# Substitutions in a minibinder against dihydroneopterin aldolase

A tyrosine on a target helix stands out at this site, touched by four residues of the starting binder. The target is dihydroneopterin aldolase from Betaproteobacteria, and the binder is a 64-residue miniprotein that faces it with helices 1 and 3.

Target sequence: MSVRMIARGIAVEMYVGIRDFEYQTPQTVIVNVEAEAALAYRPRDIGECLDYTRMCDFVHAWKDRPHTELVETLLFDVVEFCFADARVTRVDVEILKPTVIAQADAVGVGMRVTRADYQQLRVNRSAT

Starting binder: MKVESVEEARAIMASLMKQFNRGGDTRAVYDQLVELYAASAELGDEELQRLLKNRVKHVEKALQ

A model of the two together, with the target as the first chain:
């Protein structure tokens, strides 16, 4: 049996991107995340494992981050935050910048990460 | 260092963080951020002071 914590549309103003004007002005960043966990059948277990309020607080703290050039850095941070609970088995995360591009309302990147993927990711980042 | 406005301070901060992220001299960036933080205190902008403090701390970690 599994349960998903779902938090969509978590908005934060932060400094992100590689372009010069992005260093001058903060942008709205939108985080959509789902974390899946193997949970016991009881309502209390859901609240104890996956706390979407803690997820929102984590993202909102990004307002204090120094300039982050690559959105991928933020993806990895969300993944790591979710997998800190050993019961989490899968994380789906996307990070969007609402922007004015002729063909799009927003652009961004996302990841789908299982615990096996996460273990390999940690090994790869440690090997440098 | 003399800083006459919040706008000027933000531009200098932006330039320093770009230098840091692009492999610039970390010690030089740190020293200039500290100078900017001190010089900007008299401008009275609490948000600017918060941003500068966070950047000083962040770059300081890269020196260790």
């Amino acid at each position: 049996m599994s349960v998903r914590m779902i938090a969509r549309g978590i908005a934060v103003e932060m400094y992100v991107g590689i372009r010069d004007f992005e260093y001058q002005t903060p942008q709205t960043v939108i985080v959509n995340v789902e974390a899946e966990a193997a949970l016991a059948y009881r309502p209390r277990d859901i609240g104890e494992c996956l706390d979407y309020t803690r997820m929102c607080d984590f993202v909102h703290a990004w307002k204090d981050r120094p300039h982050t050039e690559l959105v991928e850095t933020l993806l990895f941070d969300v993944v790591e935050f979710c997998f800190a609970d050993a019961r989490v088995t899968r994380v789906d995360v996307e990070i969007l910048k609402p922007t004015v591009i002729a063909q799009a309302d927003a652009v961004g990147v996302g990841m789908r990460v299982t615990r096996a993927d996460y273990q390999q990711l940690r090994v790869n980042r440690s090997a440098t | 260092m003399k800083v006459e406005s919040v706008e000027e301070a933000r531009a200098i901060m932006a330039s320093l963080m770009k230098q840091f992220n692009r492999g610039g001299d970390t010690r030089a960036v740190y020293d200039q951020l500290v100078e900017l933080y001190a010089a900007s205190a008299e401008l009275g902008d609490e948000e600017l002071q918060r941003l500068l403090k966070n950047r000083v701390k962040h770059v300081e970690k890269a020196l260790q």

That tyrosine is the target's Y23. The site also includes D20 and Q24 beside it, the loop residues Y15 and I18, and a stretch from K63 to E69. All structures and outcomes here come from computation, and no affinity is measured. Each trial modifies the parent sequence, meaning the best design so far.

## Trial 1: E7Y/M17W

On binder helix 1, E7 has no stable contact and M17 lies against the target's Y23. The pair scores below the parent sequence. The variant cannot be placed reliably, so contacts do not explain the loss.

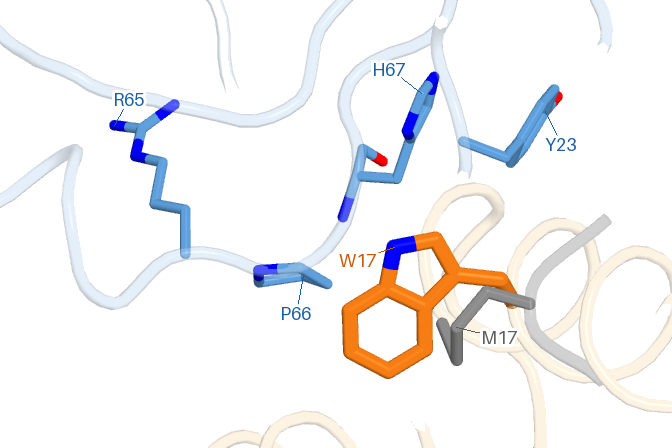
M17W near target Y23, P66 and H67, with the old side chain gray, the new one orange and target residues blue. The close-ups each come from a single predicted structure, whose polar contacts are dashed; the description keeps to bonds found in a majority of the models.

## Trial 2: K18E/N54D

Binder K18 forms a salt bridge with target D20 and touches Y23, while N54 on helix 3 hydrogen-bonds to the target's D64 backbone. Predicted affinity decreases. No dependable structure emerges, but two new carboxylates near target aspartates could cause repulsion.

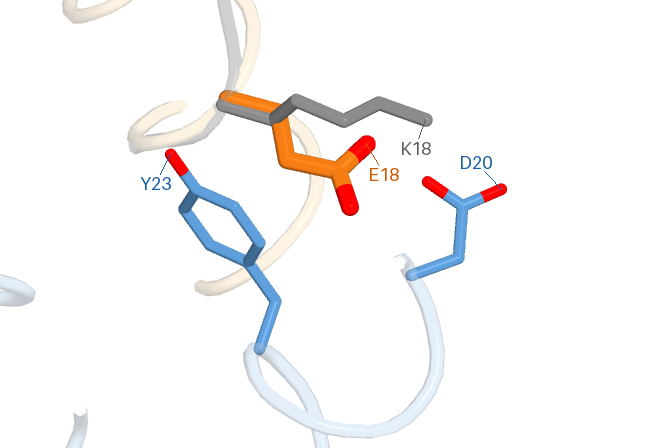
K18E overlaid on the parent pose, near target D20 and Y23.

## Trial 3: A11E/R55Q

A11 on helix 1 grazes target Q24, and R55 on helix 3 bonds to the target's R65 backbone and rests on P66. The combination is predicted to be deleterious. Its geometry is uncertain, and either substitution could be responsible.

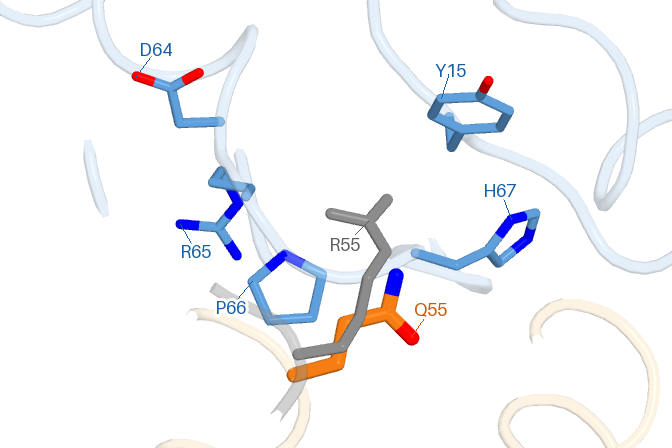
R55Q beside target R65, P66 and H67.

## Trial 4: R22Y/R50N

Binder R22 pairs with target E69 and bonds to the I18 backbone. Binder R50 pairs with target D64, close to the like-charged K63. The result is a predicted loss. New contacts are unresolved, though giving up two salt bridges is a plausible cause.

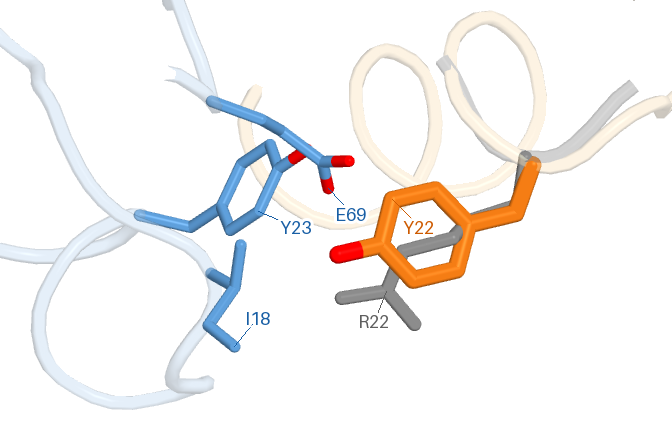
R22Y overlaid on the parent pose, near target I18, Y23 and E69.

## Trial 5: R10I/A14N/M17Y

Along helix 1, R10 hydrogen-bonds to target Y15, A14 sits against Y23 and Q24, and M17 also meets Y23. These substitutions are predicted to diminish binding. With no trustworthy placement, a lost bond at position 10 and crowding at 14 are only possibilities.

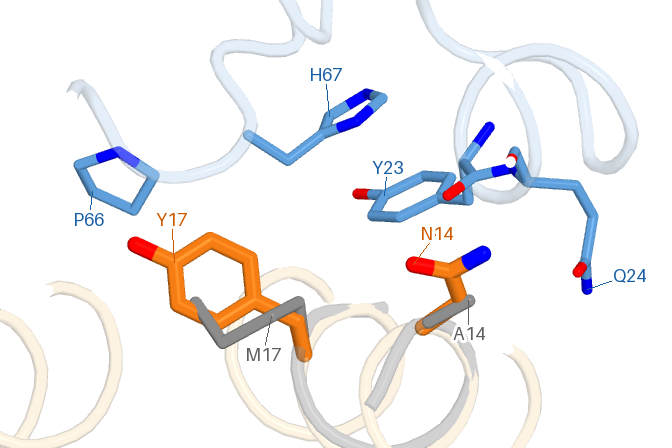
M17Y and A14N overlaid on the parent pose, near target Y23, Q24, P66 and H67.

## Trial 6: M17Q/N21Q/R22K

Binder N21 hydrogen-bonds to target Y23 and the H67 backbone, flanked by M17 on Y23 and R22 on I18 and E69. The variant scores below the parent sequence. Its binding mode is unclear, but even conservative substitutions may put polar groups at unsuitable distances.

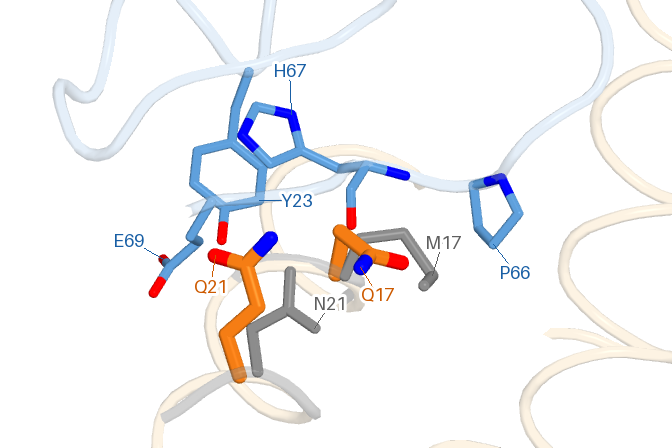
N21Q and M17Q overlaid on the parent pose, near target Y23, H67 and E69.

## Trial 7: N21L/R50E

Binder N21 contacts target Y23, H67 and E69, and binder R50 lies by K63 and D64. Replacing both gives a predicted loss. The model offers no firm arrangement. Leucine cannot make asparagine's side-chain hydrogen bonds, and glutamate may repel D64 more than it attracts K63.

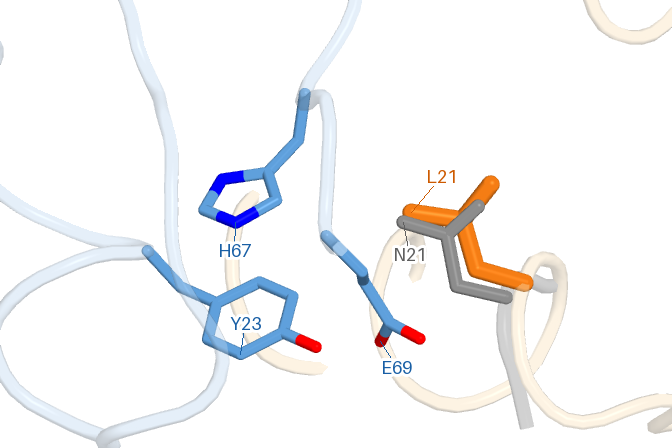
N21L among target Y23, H67 and E69.

## Trial 8: K18L/R50Y

The binder's K18 and R50 form salt bridges with target D20 and D64, respectively. Predicted affinity falls. The new side chains cannot be located with confidence, but neither can replace a charge pair, which may account for the drop.

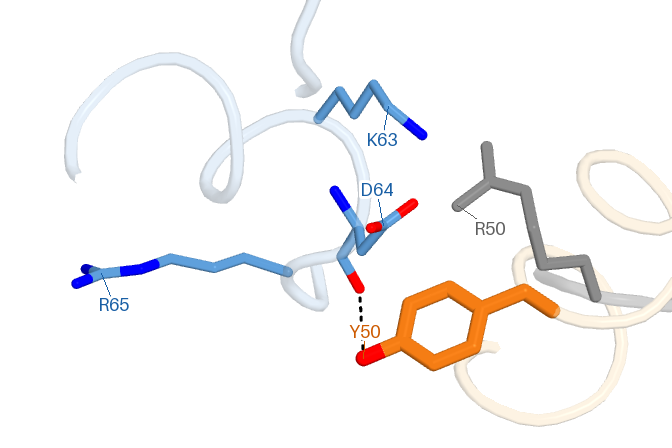
R50Y beside target K63, D64 and R65.

## Trial 9: M17L/K18M

Both binder residues lean on target Y23, and K18 also pairs with D20. This pair is predicted to be deleterious, so the starting binder remains the parent sequence. The complex is again poorly defined. All three K18 replacements remove the positive charge and lose, which suggests that it matters, although none is tested alone.

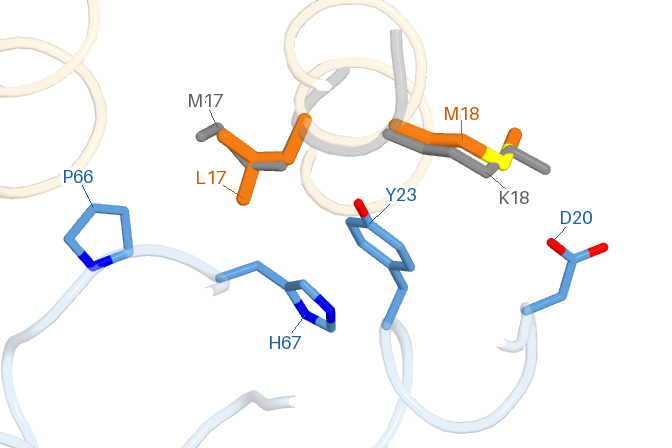
K18M and M17L overlaid on the parent pose, near target D20 and Y23.

## Trial 10: A11S/M17W/R55H

Binder A11 just reaches target Q24, M17 touches Y23, and R55 contacts R65 and P66. The outcome is a large predicted gain, and all three substitutions enter the parent sequence.

S11 now hydrogen-bonds to target Q24. W17 and H55 each lie against target P66 and H67 and bond to the H67 backbone. The binder shifts: its E7 backbone and R10 gain bonds to Q24, and R10 settles against Y15. Meanwhile, binder N21 loses its bonds to Y23 and H67, and R22 its bond to I18.

Rings with an NH group plausibly suit this loop, since they can cover proline and also donate a hydrogen bond. M17W is also part of the loss in trial 1, however, so the credit belongs to the combination.

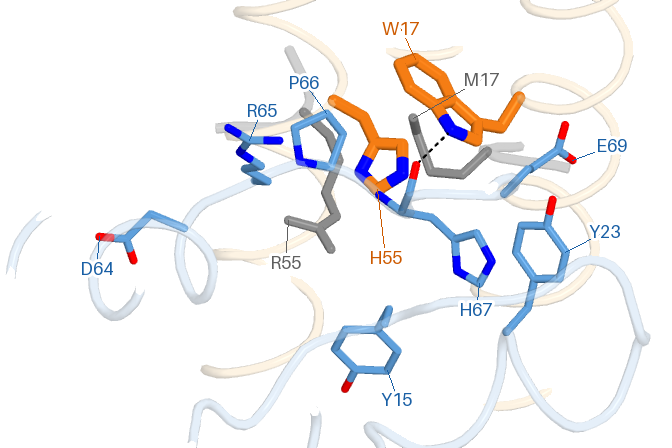
R55H and M17W near target Y15, Y23, P66 and H67.

## Trial 11: A14Q/E47R

In the new parent sequence, A14 rests on target Y23, and E47 on helix 3 hydrogen-bonds to target Y15. Predicted affinity decreases sharply. No reliable complex results. Glutamine may be too large beside Y23, or the charge reversal may be costly.

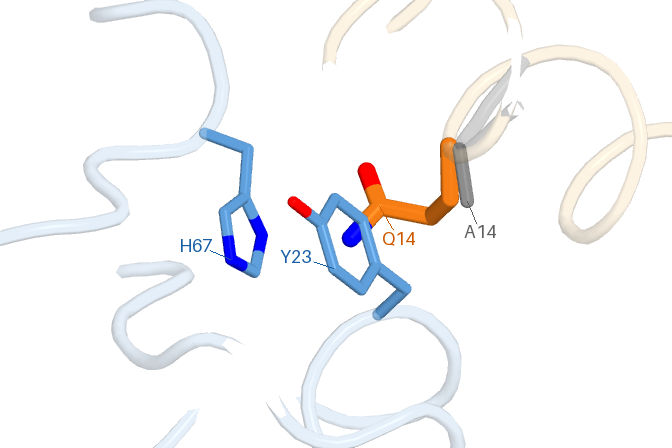
A14Q overlaid on the parent pose, near target Y23 and H67.

## Trial 12: A14L/R22L

Binder A14 touches target Y23, and R22 forms a salt bridge with target E69. The variant scores far below the parent sequence. Its placement is uncertain, but crowding at position 14 and the missing charge are both reasonable suspects.

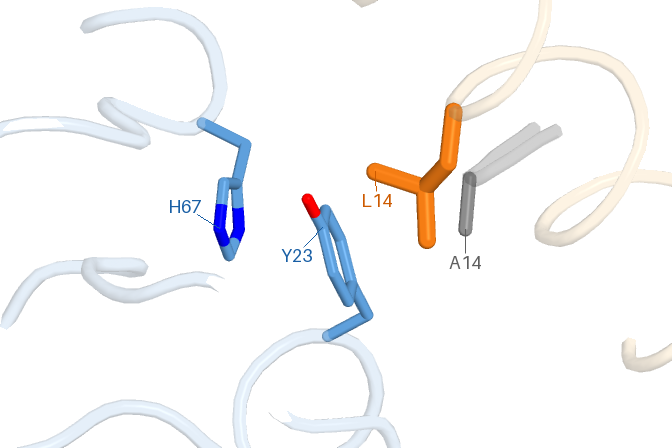
A14L beside target Y23 and H67.

## Trial 13: E47D

This substitution shortens the binder glutamate that hydrogen-bonds to target Y15. It is predicted to diminish binding. D47 has no lasting contact, and binder R10 loses its bond to the Q24 backbone. Aspartate keeps the charge but probably lacks the reach.

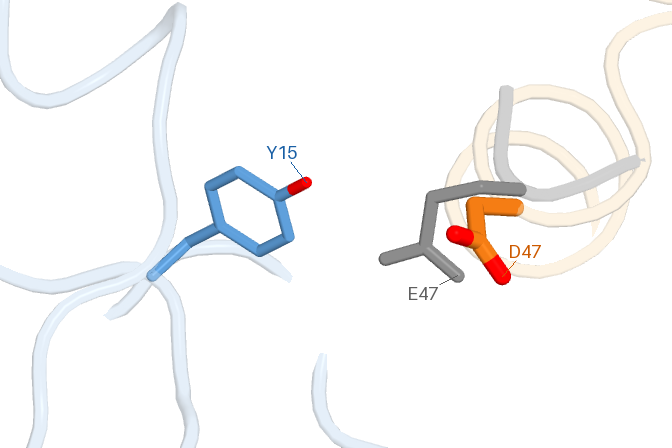
E47D near target Y15.

## Trial 14: E7Y

Binder E7 hydrogen-bonds to target Q24 through its own backbone. Tyrosine is predicted to be beneficial and joins the parent sequence. Y7 keeps that bond and adds packing against Q24, which probably explains the gain. The same substitution is part of a loss in trial 1, so its value may depend on the shifted pose.

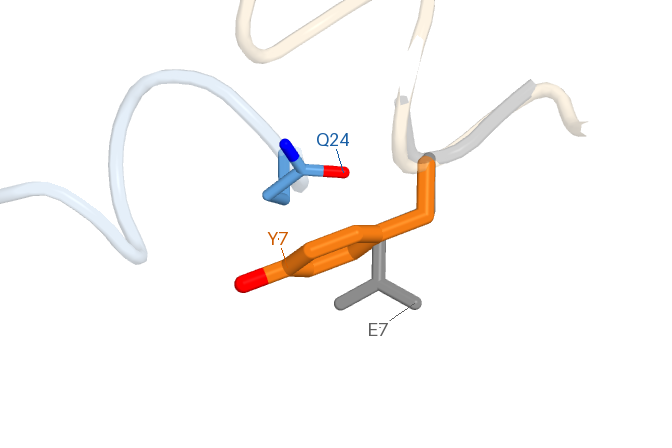
E7Y beside target Q24.

## Trial 15: A14I/N21D/R50Q

Here binder A14 meets target Y23, N21 hydrogen-bonds to E69, and R50 bonds to the K63 backbone while pairing with D64. A large predicted loss follows. The new contacts cannot be read reliably. Isoleucine may crowd Y23, aspartate may repel E69, and glutamine cannot keep the salt bridge.

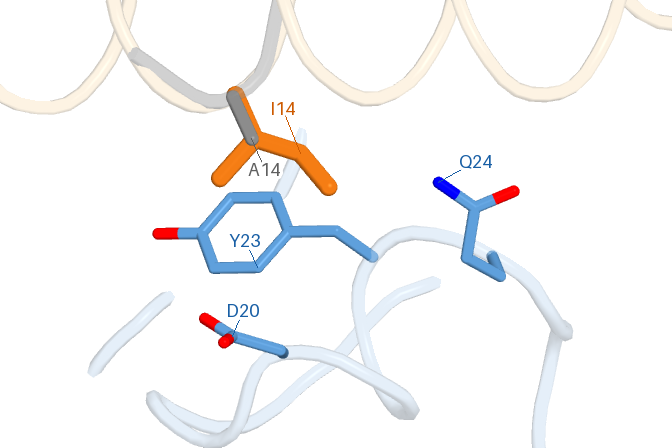
A14I overlaid on the parent pose, near target D20, Y23 and Q24.

## Trial 16: E47D/H55S

Binder E47 bonds to target Y15, while H55 lies against P66 and H67 and bonds to the H67 backbone. The pair is predicted to boost binding, and both substitutions are kept.

D47 again has no stable partner, and S55 only brushes P66. Elsewhere, binder W17 gains packing against target Y15 and Y23, and K18 against D20. Binder Y7 loses its Q24 contacts, and R10 no longer lies against Y15.

Since E47D alone is a loss in trial 13, H55S is the likelier contributor, although it is not tested separately. A smaller side chain may let W17 settle among the target's rings.

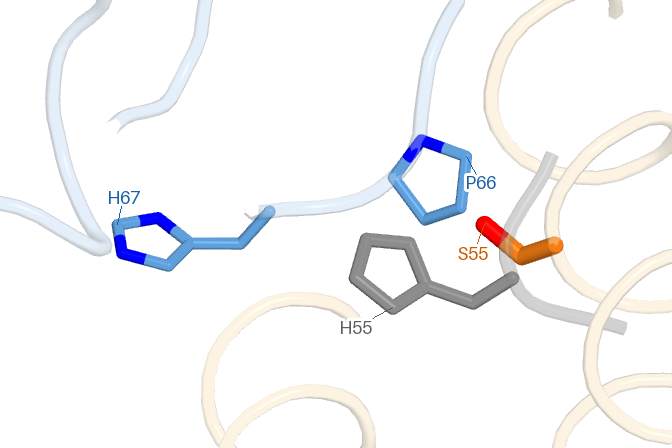
H55S beside target P66 and H67.

## The resulting design

The best design overall is that of trial 16. It carries E7Y/A11S/M17W/E47D/R55S, scores far above the start, and has a confidently predicted interface.

Final binder: MKVESVYEARSIMASLWKQFNRGGDTRAVYDQLVELYAASAELGDEDLQRLLKNSVKHVEKALQ

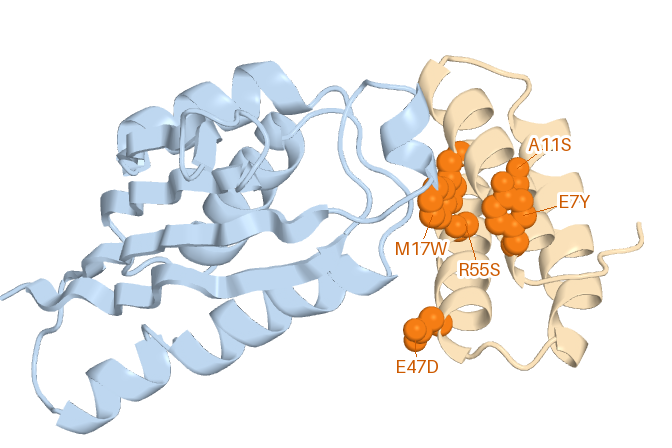
The final complex, with the target pale blue, the binder pale orange and side chains that differ from the start as orange spheres.

## What this target wants from a binder

The predictions favor a large aromatic at binder position 17, where tryptophan touches target Y15, Y23, P66 and H67. Its context matters: it succeeds alongside S11 and either histidine or serine at 55. Nearby, position 14 appears best kept small against Y23. Every larger residue tried there loses, though always with other substitutions.

Around this center, the favored designs keep positive side chains facing the target's acids: K18 with D20, R22 with D20 and E69, and R50 with D64. Neutral amides supply hydrogen bonds, from binder N21 to Y23 and the H67 backbone, and from N54 to the D64 backbone. Binder R10 bonds to Y15, while L51 covers Y15 and D64 and H58 rests on P66.

The predictions argue against removing those positive charges, placing acids opposite the target's carboxylates, or adding bulk at position 14. Positions 7, 47 and 55 are best judged in combination, because their substitutions appear in both predicted gains and predicted losses.